The target was human carboxypeptidase Z (CPZ).

Target sequence: NPAGECHRPPAADSATCVDLQLRTCSDAAYNHTTFPNLLQHRSWEVVEASSEYILLSVLHQLLEGQCNPDLRLLGCAVLAPRCEGGWVRRPCRHICEGLREVCQPAFDAIDMAWPYFLDCHRYFTREDEGCYDP

Starting nanobody (VHH), numbered sequentially along the chain: QVQLQESGGGLVQPGGSLRLSCAASGFTFDSYGMSWVRQAPGEGREWVSSINPSGGHTYYADSVKGRFTIARDNVKNTLYLLMDSLKSDDTAVYYCAKPYSGKFMFPFDYWGQGTQVTVSS

This is the structural model for those sequences.
Amino acid sequence: NPAGECHRPPAADSATCVDLQLRTCSDAAYNHTTFPNLLQHRSWEVVEASSEYILLSVLHQLLEGQCNPDLRLLGCAVLAPRCEGGWVRRPCRHICEGLREVCQPAFDAIDMAWPYFLDCHRYFTREDEGCYDP
Amino acid sequence: QVQLQESGGGLVQPGGSLRLSCAASGFTFDSYGMSWVRQAPGEGREWVSSINPSGGHTYYADSVKGRFTIARDNVKNTLYLLMDSLKSDDTAVYYCAKPYSGKFMFPFDYWGQGTQVTVSS
């Protein structure tokens, strides 16, 4: 924010919850999400055209089945964050960190870095701050 | 400035073949992996295939595996997609895409204008 004003992440608590409509995320444990998502996408059209969603939809093929579905569902929590009763819930950081450790060899095998939109400290919150396990 | 220009699309009958090309400029082509992504009318974009910078590793969506071949010519700075056994479901605008970082296939930071492939029965 170049104006020097307070800049808040998009996961504010005053969210309007909408139906989750991403095919890649249809088996998520929740049915409602909100816009903007944690990456500031503002519509399903924007999400479905995004490189982040495209990667998420094919991760299992790239990793030859390793880490699926947990890694895919982790990404769903960023692109379609859980919205419950007007509240946006962030996914737990320790889940992200655990998956990164377990999945890193699969990413190394294809010379692929851990996805930037799964940064465990940027998009995932601590357990004592009311996160959920995706 | 980065430019990606797709060509080679057209109208083809089911079972037919097409070869798509993507001319690249404005970046060190042989330092970047490249991808093909397609978009059918009224649908989101779908990843088709990726290739690493040297061309030694190729990756395909399940929907095209065995029918499509991705290749690159690092002398001519050109990416190719050879499409065989085309089906009506392959009808889409095909885009070539450049990743943000040369070691990664995602995320993309540049896309071409696309080339239309139509498979009509």

All structures and binding outcomes were computed rather than measured.

## Design 1: Y59K

When introduced into CDR2 of the starting binder, Y59K impaired predicted binding. Neither version could be placed reliably on the target, so no contacts explained the cost of trading an aromatic ring for a flexible, positively charged chain. The starting sequence remained the current lead.

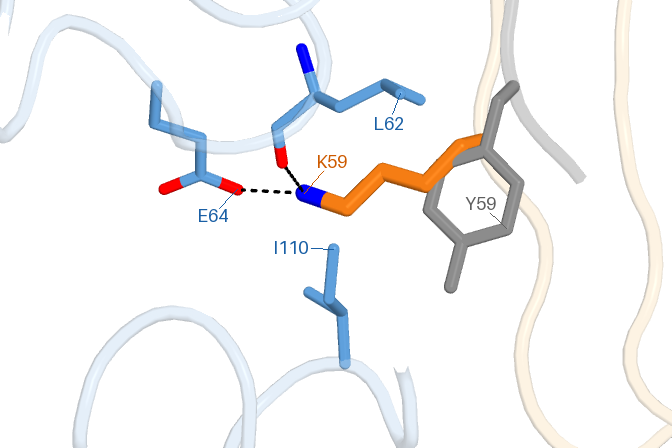
Y59K near target Leu62, Glu64 and Ile110, with the old side chain in gray, the new one in orange and target residues in blue. These views use one predicted model apiece and draw its polar contacts as dashes; the description keeps to bonds found in a majority of the models.

## Design 2: P107I

According to the prediction, the P107I variant bound worse than the current lead and was dropped. Removing proline may have loosened CDR3, but the binding geometry was uncertain both before and after.

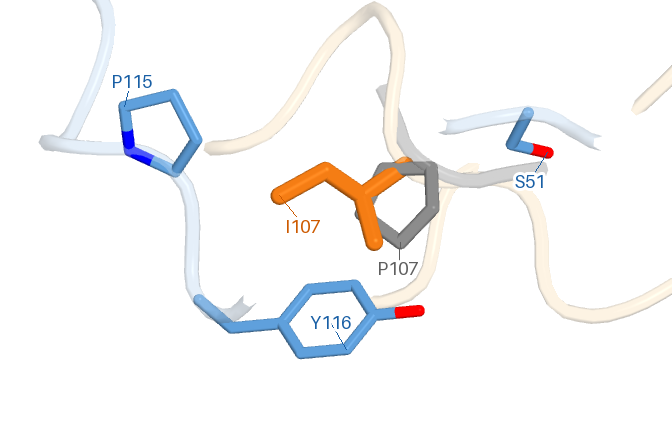
P107I near target Ser51, Pro115 and Tyr116.

## Design 3: F106W

With F106W, the binder probably ranked below the current lead in predicted binding. Enlarging this CDR3 aromatic left the complex without a dependable arrangement to interpret, and Phe106 was retained.

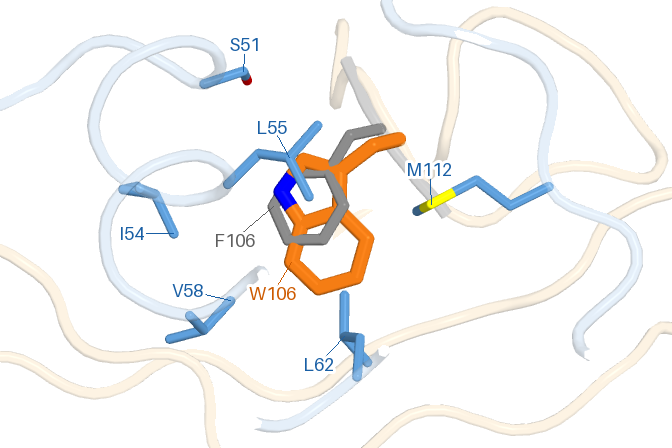
F106W among target Ser51, Ile54, Leu55, Val58, Leu62 and Met112.

## Design 4: H57R and M105W

Together, H57R in CDR2 and M105W in CDR3 raised predicted affinity, and this design became the current lead. The binder now adopted a well-defined position. Its Arg57 formed a salt bridge with target Asp111 and a hydrogen bond to the backbone of target Ala109, while its Trp105 lay against target Val58, Leu62 and Met112.

A long cationic side chain suited the acidic loop residue, and a broad indole ring suited the hydrophobic patch. Because the mutations arrived together, neither could be credited alone.

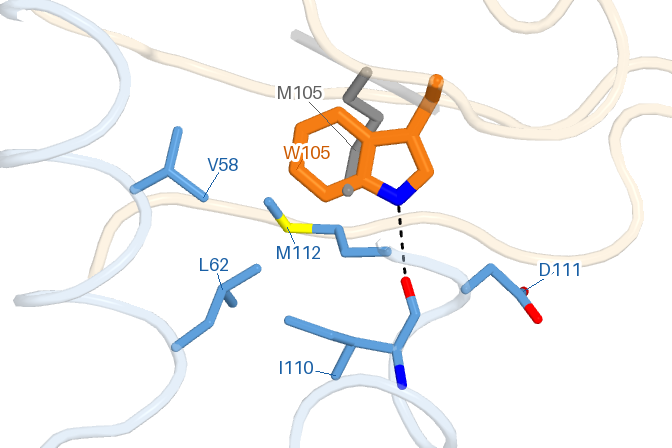
M105W beside target Val58, Leu62, Ile110, Asp111 and Met112.

## Design 5: R57T

R57T was predicted to be a roughly neutral change. The short threonine made no persistent target contact, giving up both arginine interactions, and the backbone of binder Phe108 lost its hydrogen bond to target Ser51. This suggested that the salt bridge added little net benefit here, and that Trp105 mattered more in design 4. The current lead kept Arg57.

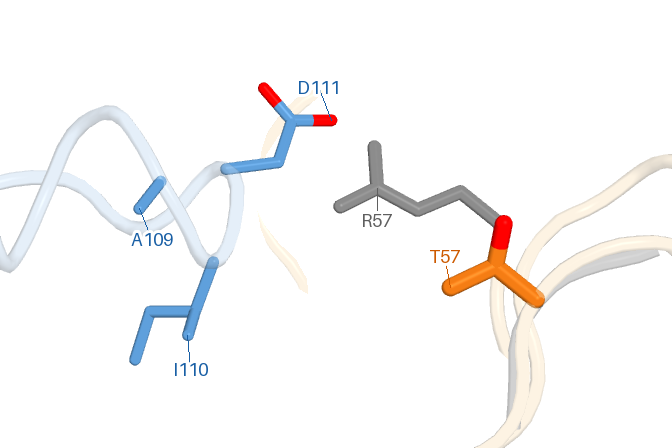
R57T opposite target Ala109, Ile110 and Asp111.

## Design 6: F108Y

The predicted effect of F108Y, judged against the current lead, was neutral. This CDR3 residue kept its backbone hydrogen bond to target Ser51 but no longer rested against Ile54. Binder Tyr60 gained a backbone hydrogen bond to target Gln61, whereas binder Arg57 lost its bond to target Ala109 and binder Phe106 lost contact with target Met112. These shifts may have offset one another, and the mutation was not carried forward.

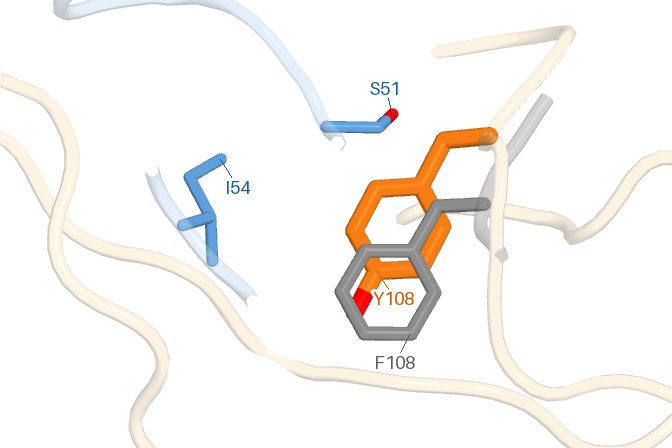
F108Y beside target Ser51 and Ile54.

## Design 7: R57H and W105F

When introduced together, R57H and W105F severely impaired predicted binding, and both were discarded. The binder no longer had a reliable placement, leaving no support for the polar contacts of its Arg57 or the hydrophobic contacts of its Trp105. Since threonine had been tolerated at position 57, the smaller ring at 105 was the likelier cause, although a penalty from histidine could not be excluded.

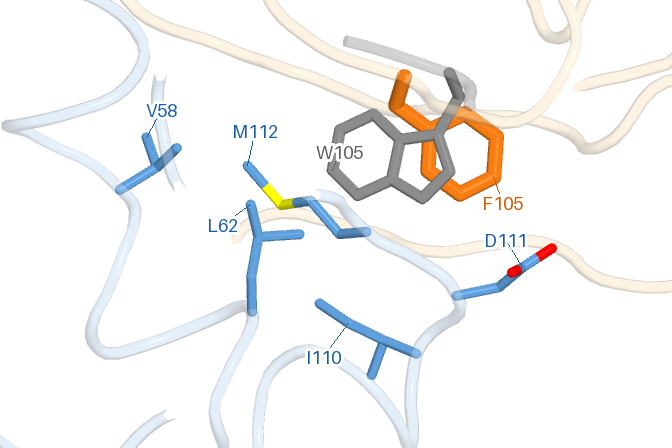
W105F near target Val58, Leu62, Ile110, Asp111 and Met112.

## Design 8: F108W

According to the prediction, the F108W variant bound better than the current lead, which it replaced. Phenylalanine had contacted target Ile54 and made a backbone hydrogen bond to Ser51; tryptophan packed against both residues. The larger ring plausibly covered this face of the target helix more fully. Elsewhere, binder Arg57 gained packing against target Asp111, and binder Trp111 lost contact with target Ile54.

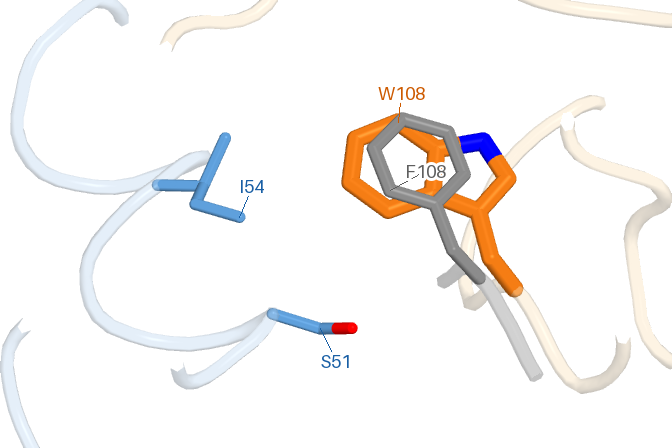
F108W beside target Ser51 and Ile54.

## Design 9: W105Y

With W105Y, the binder ranked far below the current lead in predicted binding. In the lead, Trp105 packed against target Leu62 and Met112 and hydrogen-bonded to the backbone of Ile110. With tyrosine, the complex became poorly defined. A phenol apparently could not reproduce the indole's combination of hydrophobic area and hydrogen-bond geometry, and Trp105 stayed.

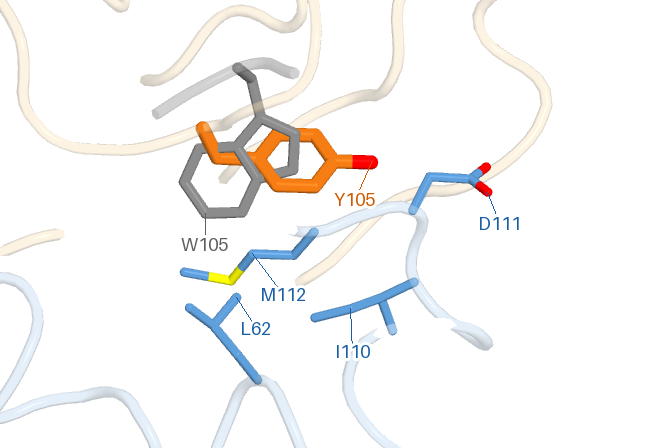
W105Y near target Leu62, Ile110, Asp111 and Met112.

## Design 10: Y59L

Y59L lowered predicted affinity and was not kept. Binder Tyr59 had lain against target Ile110 and hydrogen-bonded to Asp111, whereas leucine only grazed target Leu62 and Ile110. Target Asp111 also lost its salt bridge and packing with binder Arg57, along with its contact with binder Phe104. New contacts, from binder Arg57 and Trp105 to target Ile110 and from binder Phe106 to target Glu52, apparently did not compensate.

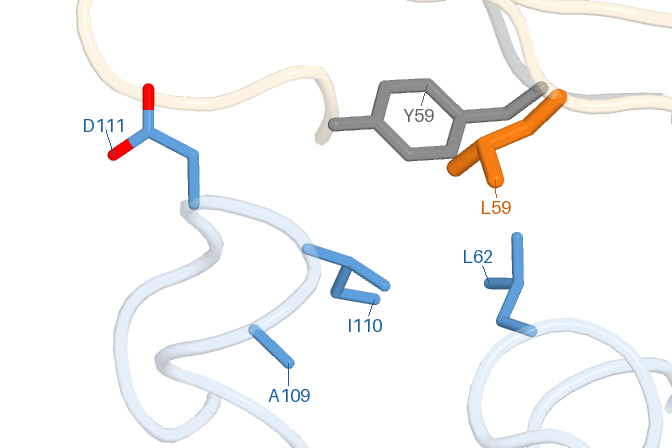
Y59L near target Leu62, Ala109, Ile110 and Asp111.

## Design 11: W105R and W108F

Combining W105R with W108F was predicted to give a far worse binder, so the current lead stood. The two tryptophans had covered target Leu62 and Met112, and Ser51 and Ile54, respectively; without them, no trustworthy binding mode emerged. This variant differed from the well-positioned design 4 only at position 105, which pointed to Arg105. Its charge was probably ill suited to the hydrophobic patch.

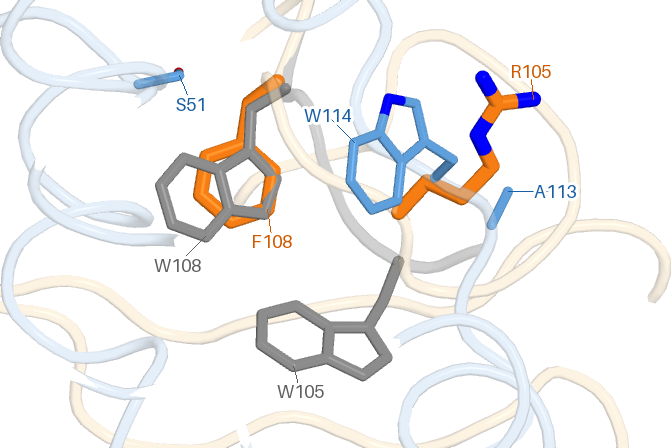
W105R and W108F, with the old binder laid onto the new pose, near target Ser51, Ala113 and Trp114.

## Design 12: Y59W and F104Y

The predicted effect of Y59W with F104Y was a large improvement, and this design became the current lead. Binder Trp59 kept the contact with target Ile110 and replaced the tyrosine's hydrogen bond to Asp111 with packing. In CDR3, Tyr104 lay along target Asp111, Met112 and Ala113, as phenylalanine had. Binder Arg57 stopped packing against target Asp111 but retained the salt bridge.

Broader coverage of the target surface by Trp59 was a plausible explanation, but neither mutation was tested alone.

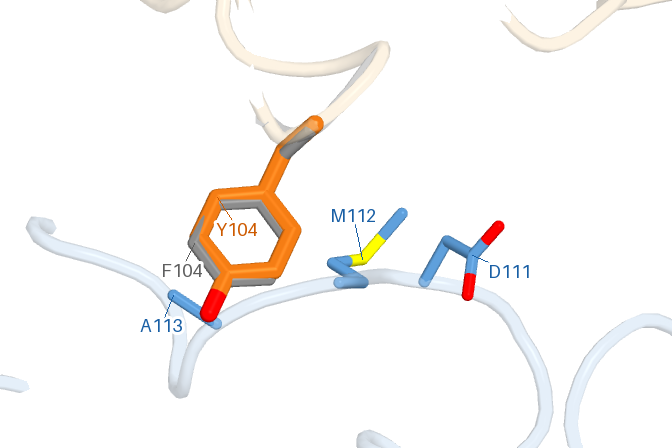
F104Y alongside target Asp111, Met112 and Ala113.

## Design 13: W59L

When introduced into the current lead, W59L greatly weakened predicted binding and was rejected. Leucine lost the packing against target Ile110 and Asp111 and merely brushed Leu62. Binder Trp47, Tyr104 and Trp105 also lost contact with target Val58, Asp111 and Leu62, respectively, although hydrogen bonds appeared from binder Trp105 to the target Asp111 backbone and from the binder Trp108 backbone to target Ser51. As in design 10, an aromatic ring at position 59 seemed to support neighboring contacts as well as its own.

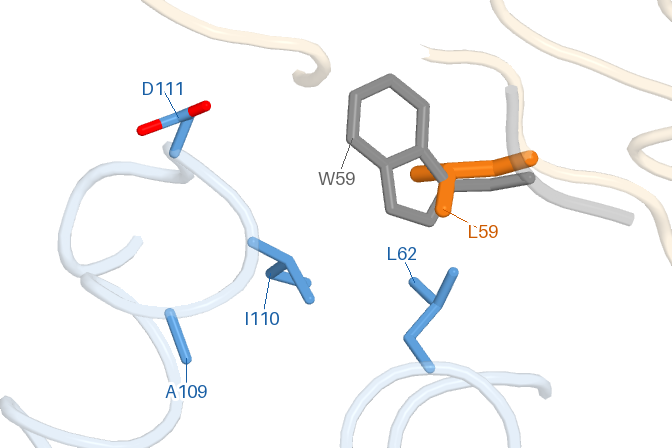
W59L near target Leu62, Ala109, Ile110 and Asp111.

## Design 14: R57W

According to the prediction, the R57W variant bound far worse than the current lead and was set aside. Tryptophan forfeited the bonds to target Ala109 and Asp111 and found no lasting contact. Binder Phe106 lost target Tyr116 and Phe117, binder Trp108 lost target Ser51, and binder Asp62 approached the similarly charged target Glu64. Binder Trp59 and Trp105 did gain contacts with target Leu62 and Val58, respectively.

Because threonine had been tolerated in an earlier lead, the penalty probably reflected a bulky ring shifting the interface more than the missing salt bridge.

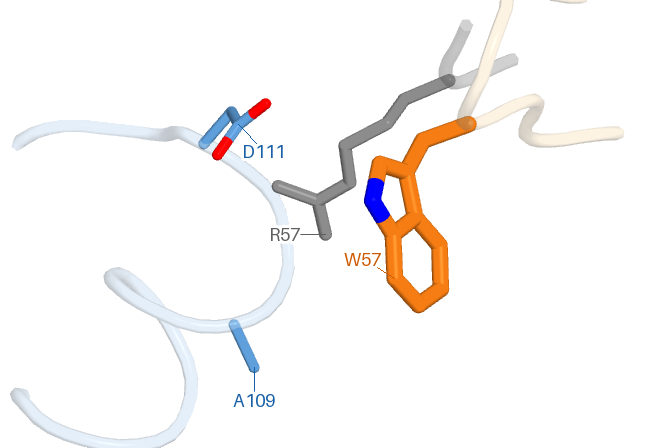
R57W opposite target Ala109 and Asp111.

## Overall result

Design 12 ranked best, with a confidently modelled interface and far better predicted binding than the start. It carried H57R, Y59W, F104Y, M105W and F108W.

Final sequence: QVQLQESGGGLVQPGGSLRLSCAASGFTFDSYGMSWVRQAPGEGREWVSSINPSGGRTWYADSVKGRFTIARDNVKNTLYLLMDSLKSDDTAVYYCAKPYSGKYWFPWDYWGQGTQVTVSS

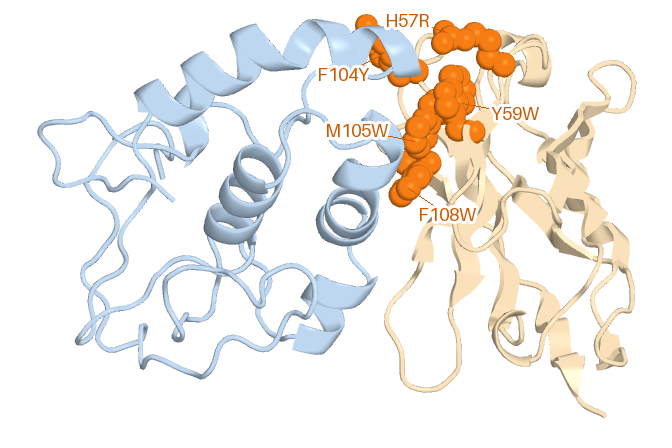
The final complex, with the target in pale blue, the binder in pale orange and side chains that differ from the start as orange spheres.

## What the predictions favored

The predictions favored broad aromatic coverage of the target's helical residues Ser51 to Leu62 and its Ile110 to Phe117 stretch. Tryptophan was preferred at binder position 105, against target Leu62 and Met112, and at 108, against target Ser51 and Ile54. Position 59 called for an aromatic facing target Ile110 and Asp111, with Trp59 plus Tyr104 the best pairing tried. Position 57 accepted arginine, which paired with target Asp111, or the small threonine.

Binder Phe106 and Pro107 both contacted target Tyr116 and appeared worth retaining, although they were varied only in the poorly defined starting complex. Untested framework residues completed the interface: Arg45 met target Glu48 and Ile54, Trp47 met target Val58 and Leu62, and Asp62 met target Gln61.

The predictions disfavored smaller rings or a positive charge at binder position 105, leucine or lysine at 59, and tryptophan at 57. Added bulk appeared useful only where it had target surface to lie against.